# Recognizing a mixed helical surface on a DUF86 protein

A binder that covers a surface of mixed hydrocarbon and charge has to bury the oily side chains while compensating the polar groups for the water they lose. The target here, a DUF86 domain-containing protein from Eubacteriales, poses this problem at a site where helices rich in nonpolar residues are bordered by loops bearing acidic, basic and aromatic ones.

Target sequence: MTRNARLYLYDILESIEKIQQYTTNLTFEDFVANNMAVDTVVRNFEIIGEAAKHIPDDIQSKYSEVPWFEMKGLRNIMVHEYFRVDLKIVWKTARESLPALLSMIKRIIADR

The starting design is a 64-residue minibinder with two helices joined by a loop: MTEEERVRRENREFMERMAALAKKRRGNKVALEWIDLLVDHHKENFKRAVEAARERERERERER

The two are predicted to dock like this:
Amino acid sequence: MTRNARLYLYDILESIEKIQQYTTNLTFEDFVANNMAVDTVVRNFEIIGEAAKHIPDDIQSKYSEVPWFEMKGLRNIMVHEYFRVDLKIVWKTARESLPALLSMIKRIIADR
Amino acid sequence: MTEEERVRRENREFMERMAALAKKRRGNKVALEWIDLLVDHHKENFKRAVEAARERERERERER
Repeated sequence: MTRNARLYLYDILESIEKIQQYTTNLTFEDFVANNMAVDTVVRNFEIIGEAAKHIPDDIQSKYSEVPWFEMKGLRNIMVHEYFRVDLKIVWKTARESLPALLSMIKRIIADR
Repeated sequence: MTEEERVRRENREFMERMAALAKKRRGNKVALEWIDLLVDHHKENFKRAVEAARERERERERER
């Protein structure tokens, strides 16, 4: 794995952790009412998907259990359709999907 | 082709692509969860697009 690919993986890792920091002690209703938390979470999903675009194809193929395509798809929603962003979907992704994704990314970094 | 017909065709094409992706991701719980999130967002957009197309068609009919 190249040095640049490792840096993008750390960007993904850091952004996941930031999202978790801003959601772990909230209810969904707290999240919706907290513009700073919402903005931070949306921004970090954008960062996650943008970094995923820079991961070399051979790494994406080797670690195909990671939802690389889907991560880039969610980023496109956050960037291009933010006025239609359903905060339930954002919240559900942050709370239900990110723990497993974090473990996967940590494993990739450890393997190199 | 009317605007609504185009929107419904685009919806069918999207859903076909997501079904194919889900088949490729069989057994991968995390990927399937993310696919569901993309599909859920798309379904809300589809509902809005159909309603907008119908409203624009009603407007054109009133102008004739």

However plausible they look, the structures and binding effects described here are computed predictions, not measurements. Each trial makes a pair of substitutions in the binder and ranks the variant against the incumbent, the best design so far. Because the substitutions come in pairs, any explanation that singles one out is an inference.

## The helical face and its polar borders

Trial 1 makes W34→T/H41→Y on the binder's second helix. W34 lies among target residues F45, P67, E70, M71, L74, T93, S97 and L101, while H41 touches the target's I77 and R84 and hydrogen-bonds to its E81. The prediction for W34→T/H41→Y: a worse binder. The variant cannot be placed reliably on the target, so its contacts are unknown. Threonine probably leaves empty much of the space that the indole ring filled, though the tyrosine may contribute too.

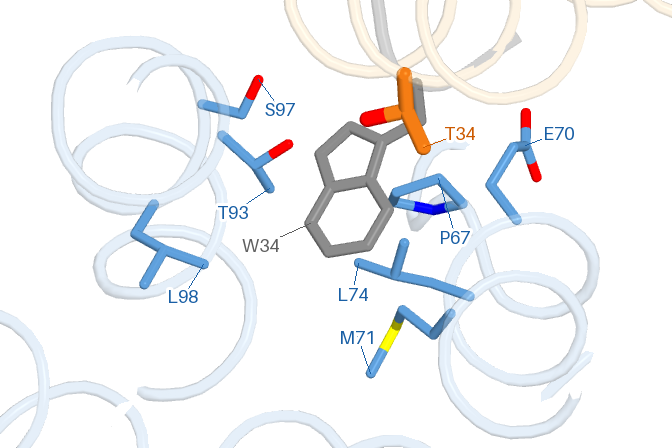
W34→T near target residues P67, M71, L74 and S97, with the old side chain in gray, the new one in orange and the target's residues in blue. Throughout, dashed lines are the polar contacts of just the one model drawn; only those that persist from model to model count as bonds in the text.

Trial 2 combines L21→Y, on the first helix, with V30→W, on the second. L21 rests against target F69 and E70, and V30 against target P67 and M104. According to the structural model, the pair decreases binding to the target. No dependable bound arrangement emerges, perhaps because aromatic rings are too bulky for sites that fit smaller aliphatic groups.

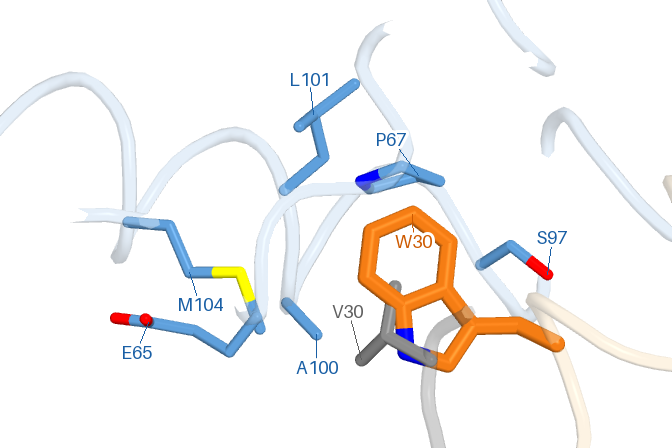
V30→W beside target residues P67, A100, L101 and M104.

Trial 3 introduces R25→N/R48→F. On the first helix, R25 hydrogen-bonds to the backbone of target S64 and forms a salt bridge with target E70. On the second, R48 leans against the similarly charged target R84. Under these substitutions, predicted affinity goes down, and the binder's position becomes uncertain. Asparagine lacks arginine's reach and charge, a loss that may outweigh any repulsion relieved at position 48.

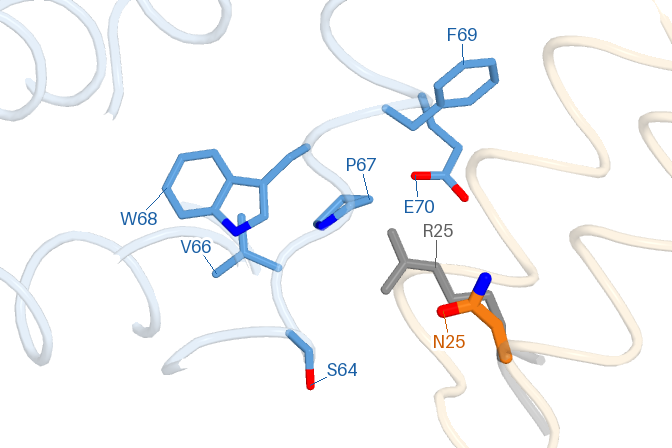
R25→N with target residues S64, P67, W68 and E70.

Trial 4 tests N28→H/H41→I. N28, in the binder's loop, hydrogen-bonds to the backbone of target E65, and H41 meets target I77, E81 and R84. With this pair, the binder is expected to grip the target about as well as before. H28 lies against target E65, and I41 against target I77 and V85. Binder L38 gains contact with target I77, and binder N45 packs against target E81. The added packing plausibly offsets the lost hydrogen bonds, and the starting design remains the incumbent.

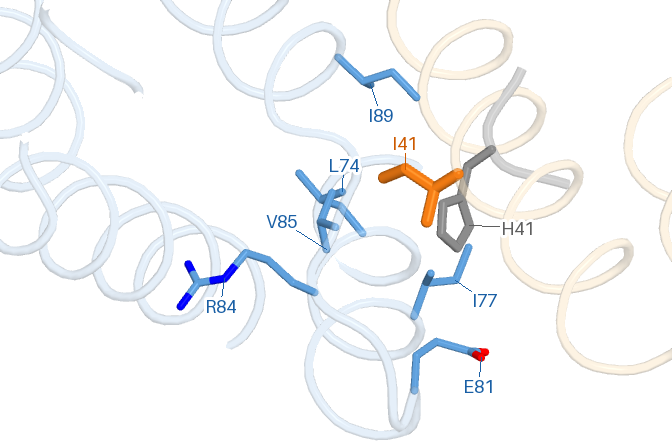
H41→I among target residues I77, E81, R84 and V85.

Trial 5 makes I35→L/L38→A on the second helix. Both original residues touch target E70, and L38 also covers target G73. Incorporating the pair is predicted to reduce affinity, and the modelled complex is too uncertain to show new contacts. Since glycine offers no side chain, an alanine opposite it may leave a gap, with no polar group to compensate.

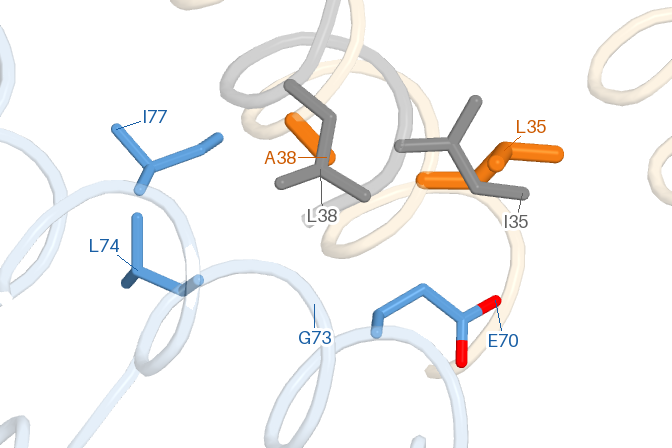
L38→A and I35→L facing target residues E70, G73, L74 and I77.

## The second helix along target L74, I77 and I89

Trial 6 pairs D40→G with H41→T. D40 lies against target I89, while H41 contacts target I77 and R84 and hydrogen-bonds to target E81. Evaluated in the model, the pair helps binding greatly, and this variant becomes the incumbent. G40 has no lasting contact, and T41 touches target I77. Elsewhere, binder E33 meets target S97, binder W34 hydrogen-bonds to that same serine, and binder L37 reaches target F45, although binder N45 loses its hydrogen bond to target E81. Removing a carboxylate from beside an isoleucine may lower the cost of shedding water, and the smaller side chains may let the helix settle closer.

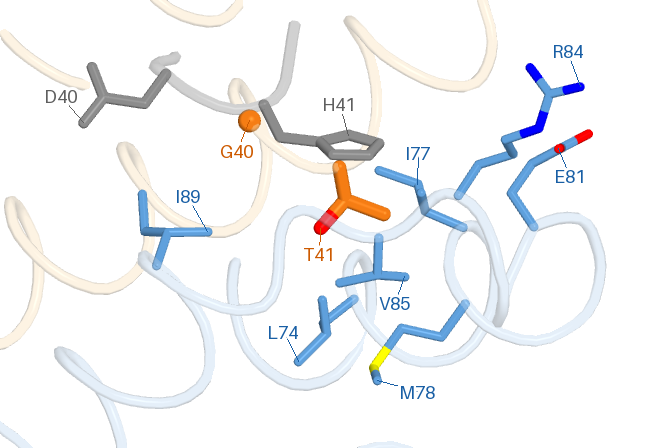
H41→T and D40→G near target residues I77, E81, R84 and I89.

Trial 7 applies L38→N/R48→A. In the incumbent, L38 touches target E70, G73, L74 and I77, and R48 forms a salt bridge with target E81 while lying close to the positive target R84. The computed result for L38→N/R48→A: a better binder, so both substitutions are carried forward. N38 hydrogen-bonds to the target backbone at E70 and L74 and keeps contact with I77. A48 sits against target Y82 and R84, and binder N45 now touches target H80. The amide probably repays its burial through those backbone bonds, while alanine may relieve repulsion between the arginines.

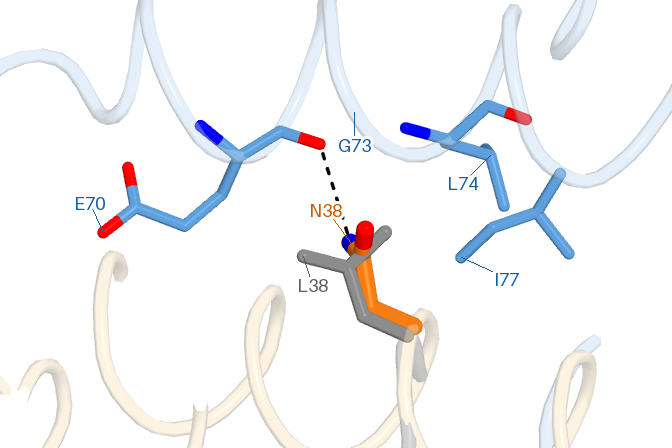
L38→N opposite target residues E70, G73, L74 and I77.

Trial 8 makes L37→I/R56→V. L37 nestles among target F45, L74, I89, V90 and T93, and R56, farther along the second helix, hydrogen-bonds to target Y82. According to the structural model, the pair sharply decreases binding. I37 retains only target L74 and I89, and V56 finds no consistent partner. Binder W34 gains contact with target T93 but loses its bond to S97, while binder E44 and N45 part from target D86 and H80, respectively. Isoleucine branches nearer the backbone than leucine and may fill this pocket less deeply. The lost bond to Y82 could also matter.

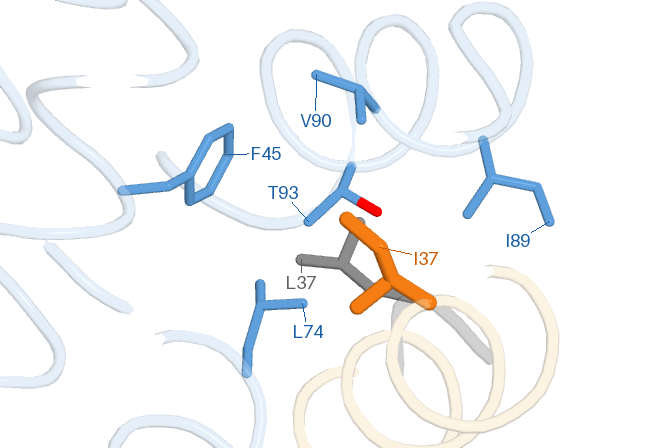
L37→I among target residues F45, L74, I89, V90 and T93.

Trial 9 introduces V30→Y/N38→Y. V30 touches target P67 and M104, and N38 bonds to the target backbone at E70 and L74. Under these substitutions, predicted affinity goes down steeply, with no trustworthy placement of the binder. A tyrosine ring probably cannot fit where the short amide approaches the target helix, and position 30 may be crowded too.

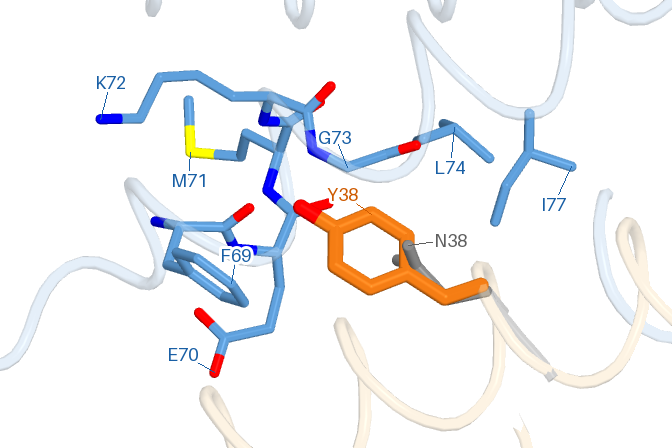
N38→Y, with the variant laid onto the incumbent's pose, near target residues E70, G73, L74 and I77.

## The rim at target E70 and the loop around Y82

Trial 10 combines R25→F with E33→G. R25 links target S64 and E70, and E33 hydrogen-bonds to target S97 while sitting near the like charge of target E96. With this pair, the binder is predicted to grip the target far worse, and its bound geometry is unresolved. Neither new residue can make the old side-chain bonds, and glycine may also loosen this part of the helix.

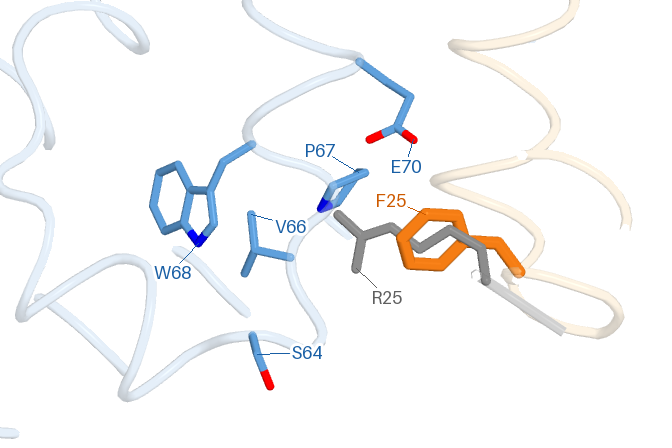
R25→F beside target residues S64, P67, W68 and E70.

Trial 11 tests R25→Q/I35→T. Both original residues engage target E70, R25 by charge and I35 by packing, and R25 also bonds to the backbone of target S64. Incorporating the pair is expected to reduce affinity greatly. No reliable complex is available to inspect, but glutamine cannot form a salt bridge, which suggests that polarity alone may not replace arginine. Threonine also offers less nonpolar surface than isoleucine.

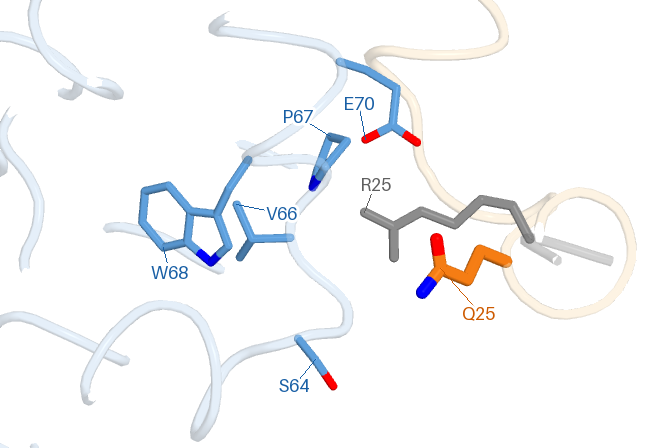
R25→Q, with the variant superimposed on the incumbent's pose, near target residues S64, P67 and E70.

Trial 12 makes E3→W/L21→Y on the first helix. E3 only grazes target Y82, and L21 rests on target F69 and E70. Evaluated computationally, the pair hurts binding severely. W3 has no persistent contact, while Y21 keeps the leucine's partners and adds a hydrogen bond to target E70. Binder E44 gains target V85, but binder N45 and A48 separate from target H80 and R84, respectively. The binder may shift slightly, although these contacts hardly explain so large a decline.

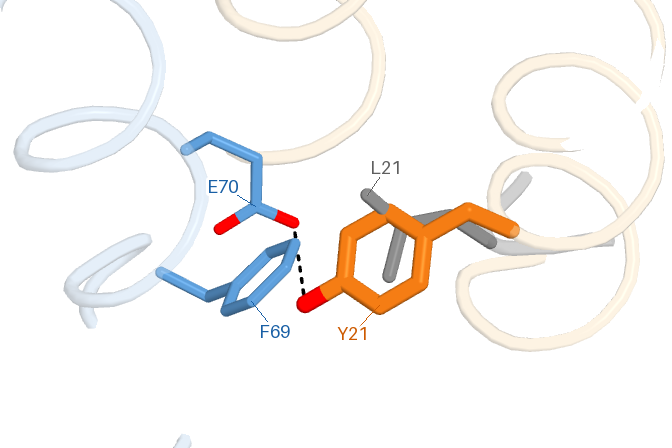
L21→Y against target residues F69 and E70.

Trial 13 pairs I35→H with R56→W. I35 adjoins target E70, and R56 hydrogen-bonds to target Y82. The prediction for I35→H/R56→W: a far worse binder. The variant has no well-defined position on the target. A flat, polar imidazole may fit poorly in isoleucine's place, and tryptophan may be too rigid to reproduce the arginine's bond.

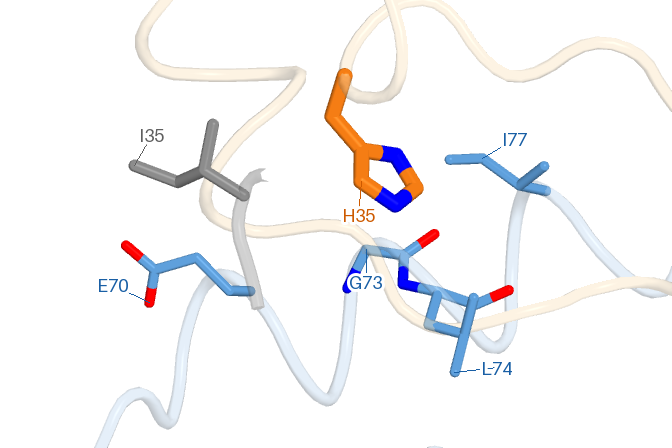
I35→H, with the variant overlaid on the incumbent's pose, facing target residues E70, G73, L74 and I77.

Trial 14 introduces L21→M/A48→F. L21 contacts target F69 and E70, and A48 contacts target Y82 and R84. According to the structural model, the pair decreases binding. Both new residues keep the same partners, but binder N45 loses its hydrogen bond to the backbone of target I77 and its contact with target H80. The phenyl ring, a helical turn from N45, may hold the binder away from the target loop.

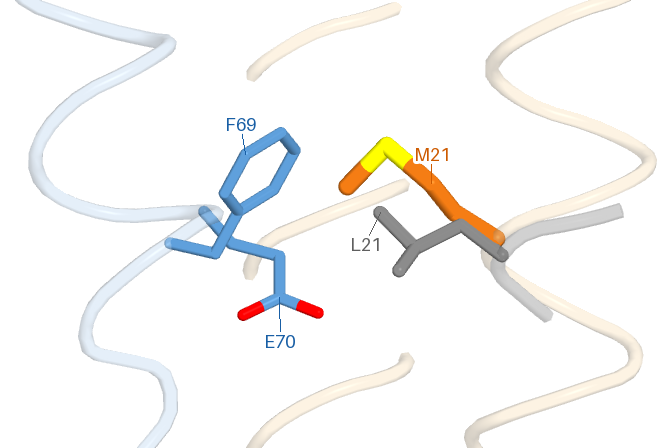
L21→M next to target residues F69 and E70.

Trial 15 brings together R25→F/L37→I. R25 bonds to target S64 and E70, and L37 occupies the pocket lined by target F45, L74, I89, V90 and T93. Under this combination, computed affinity goes down sharply, and the binder cannot be located with confidence. Each substitution has already appeared in a much poorer variant, consistent with a cost for losing the salt bridge, reshaping the pocket contact, or both.

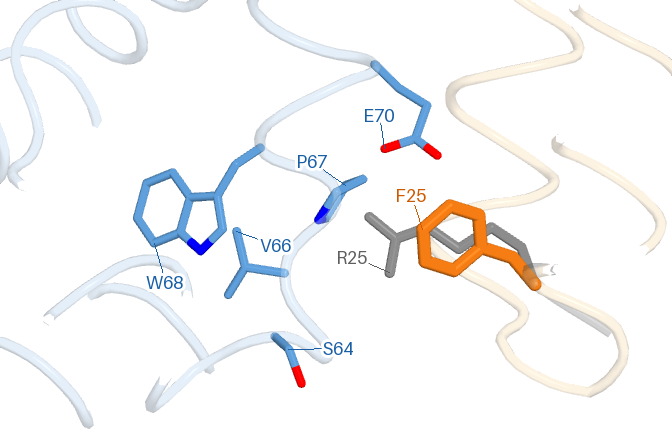
R25→F, with the variant placed in the incumbent's pose, near target residues S64, V66, W68 and E70.

Trial 16 makes E3→Q/E44→H. E3 brushes target Y82, while E44, on the second helix, touches both the oppositely charged target R84 and the like-charged target D86. With this pair, the binder is expected to grip the target far worse. Q3 makes no sustained contact, and H44 touches target R84, V85 and D86. Binder N45 loses target H80 and F83, and binder A48 loses target R84. Any relief of acid-to-acid repulsion seems to be outweighed by a poorer fit along the loop.

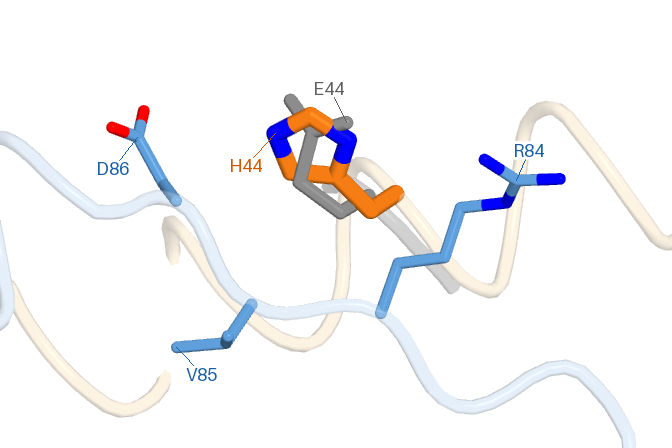
E44→H alongside target residues R84, V85 and D86.

## The interface as a whole

The best design overall is the variant from trial 7, which carries L38→N/D40→G/H41→T/R48→A. It is predicted to bind far better than the start, and its interface is modelled with confidence.

Its sequence is: MTEEERVRRENREFMERMAALAKKRRGNKVALEWIDLNVGTHKENFKAAVEAARERERERERER

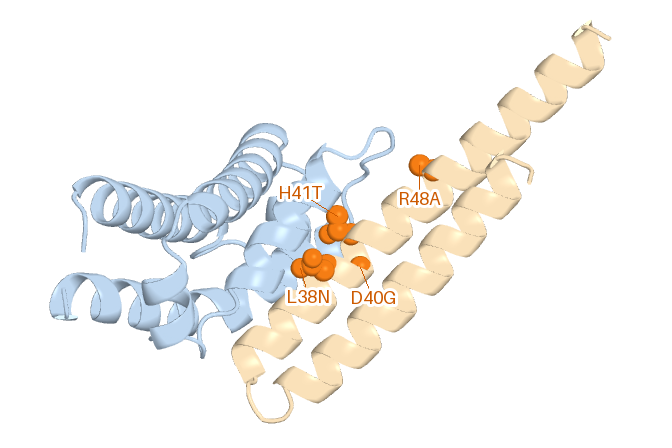
The whole final complex, with the target in pale blue, the binder in pale orange and the side chains that differ from the start as orange spheres.

The predictions favor a nonpolar center supplied by the binder's second helix: a large aromatic ring at W34 and a leucine at position 37, both reaching target F45 and L74. Around them, aliphatic residues of moderate size are preferred, with binder L21 and I35 beside target E70 and binder V30 against target P67 and M104. Farther along, the favored residues are compact: an amide at 38 that bonds to the target backbone, glycine and threonine together at 40 and 41, and alanine at 48 facing target R84.

At the edges, the predictions favor well-placed polar groups. Binder R25 joins target S64 and E70, binder E33 bonds to target S97, binder E44 and N45 follow the target loop around R84, and binder R56 reaches target Y82. Within the limits of paired substitutions, the predictions argue against shrinking W34, moving the branch of L37, replacing I35, or giving up the arginine at 25 or 56. They also disfavor aromatic bulk at binder positions 21, 30, 38 and 48.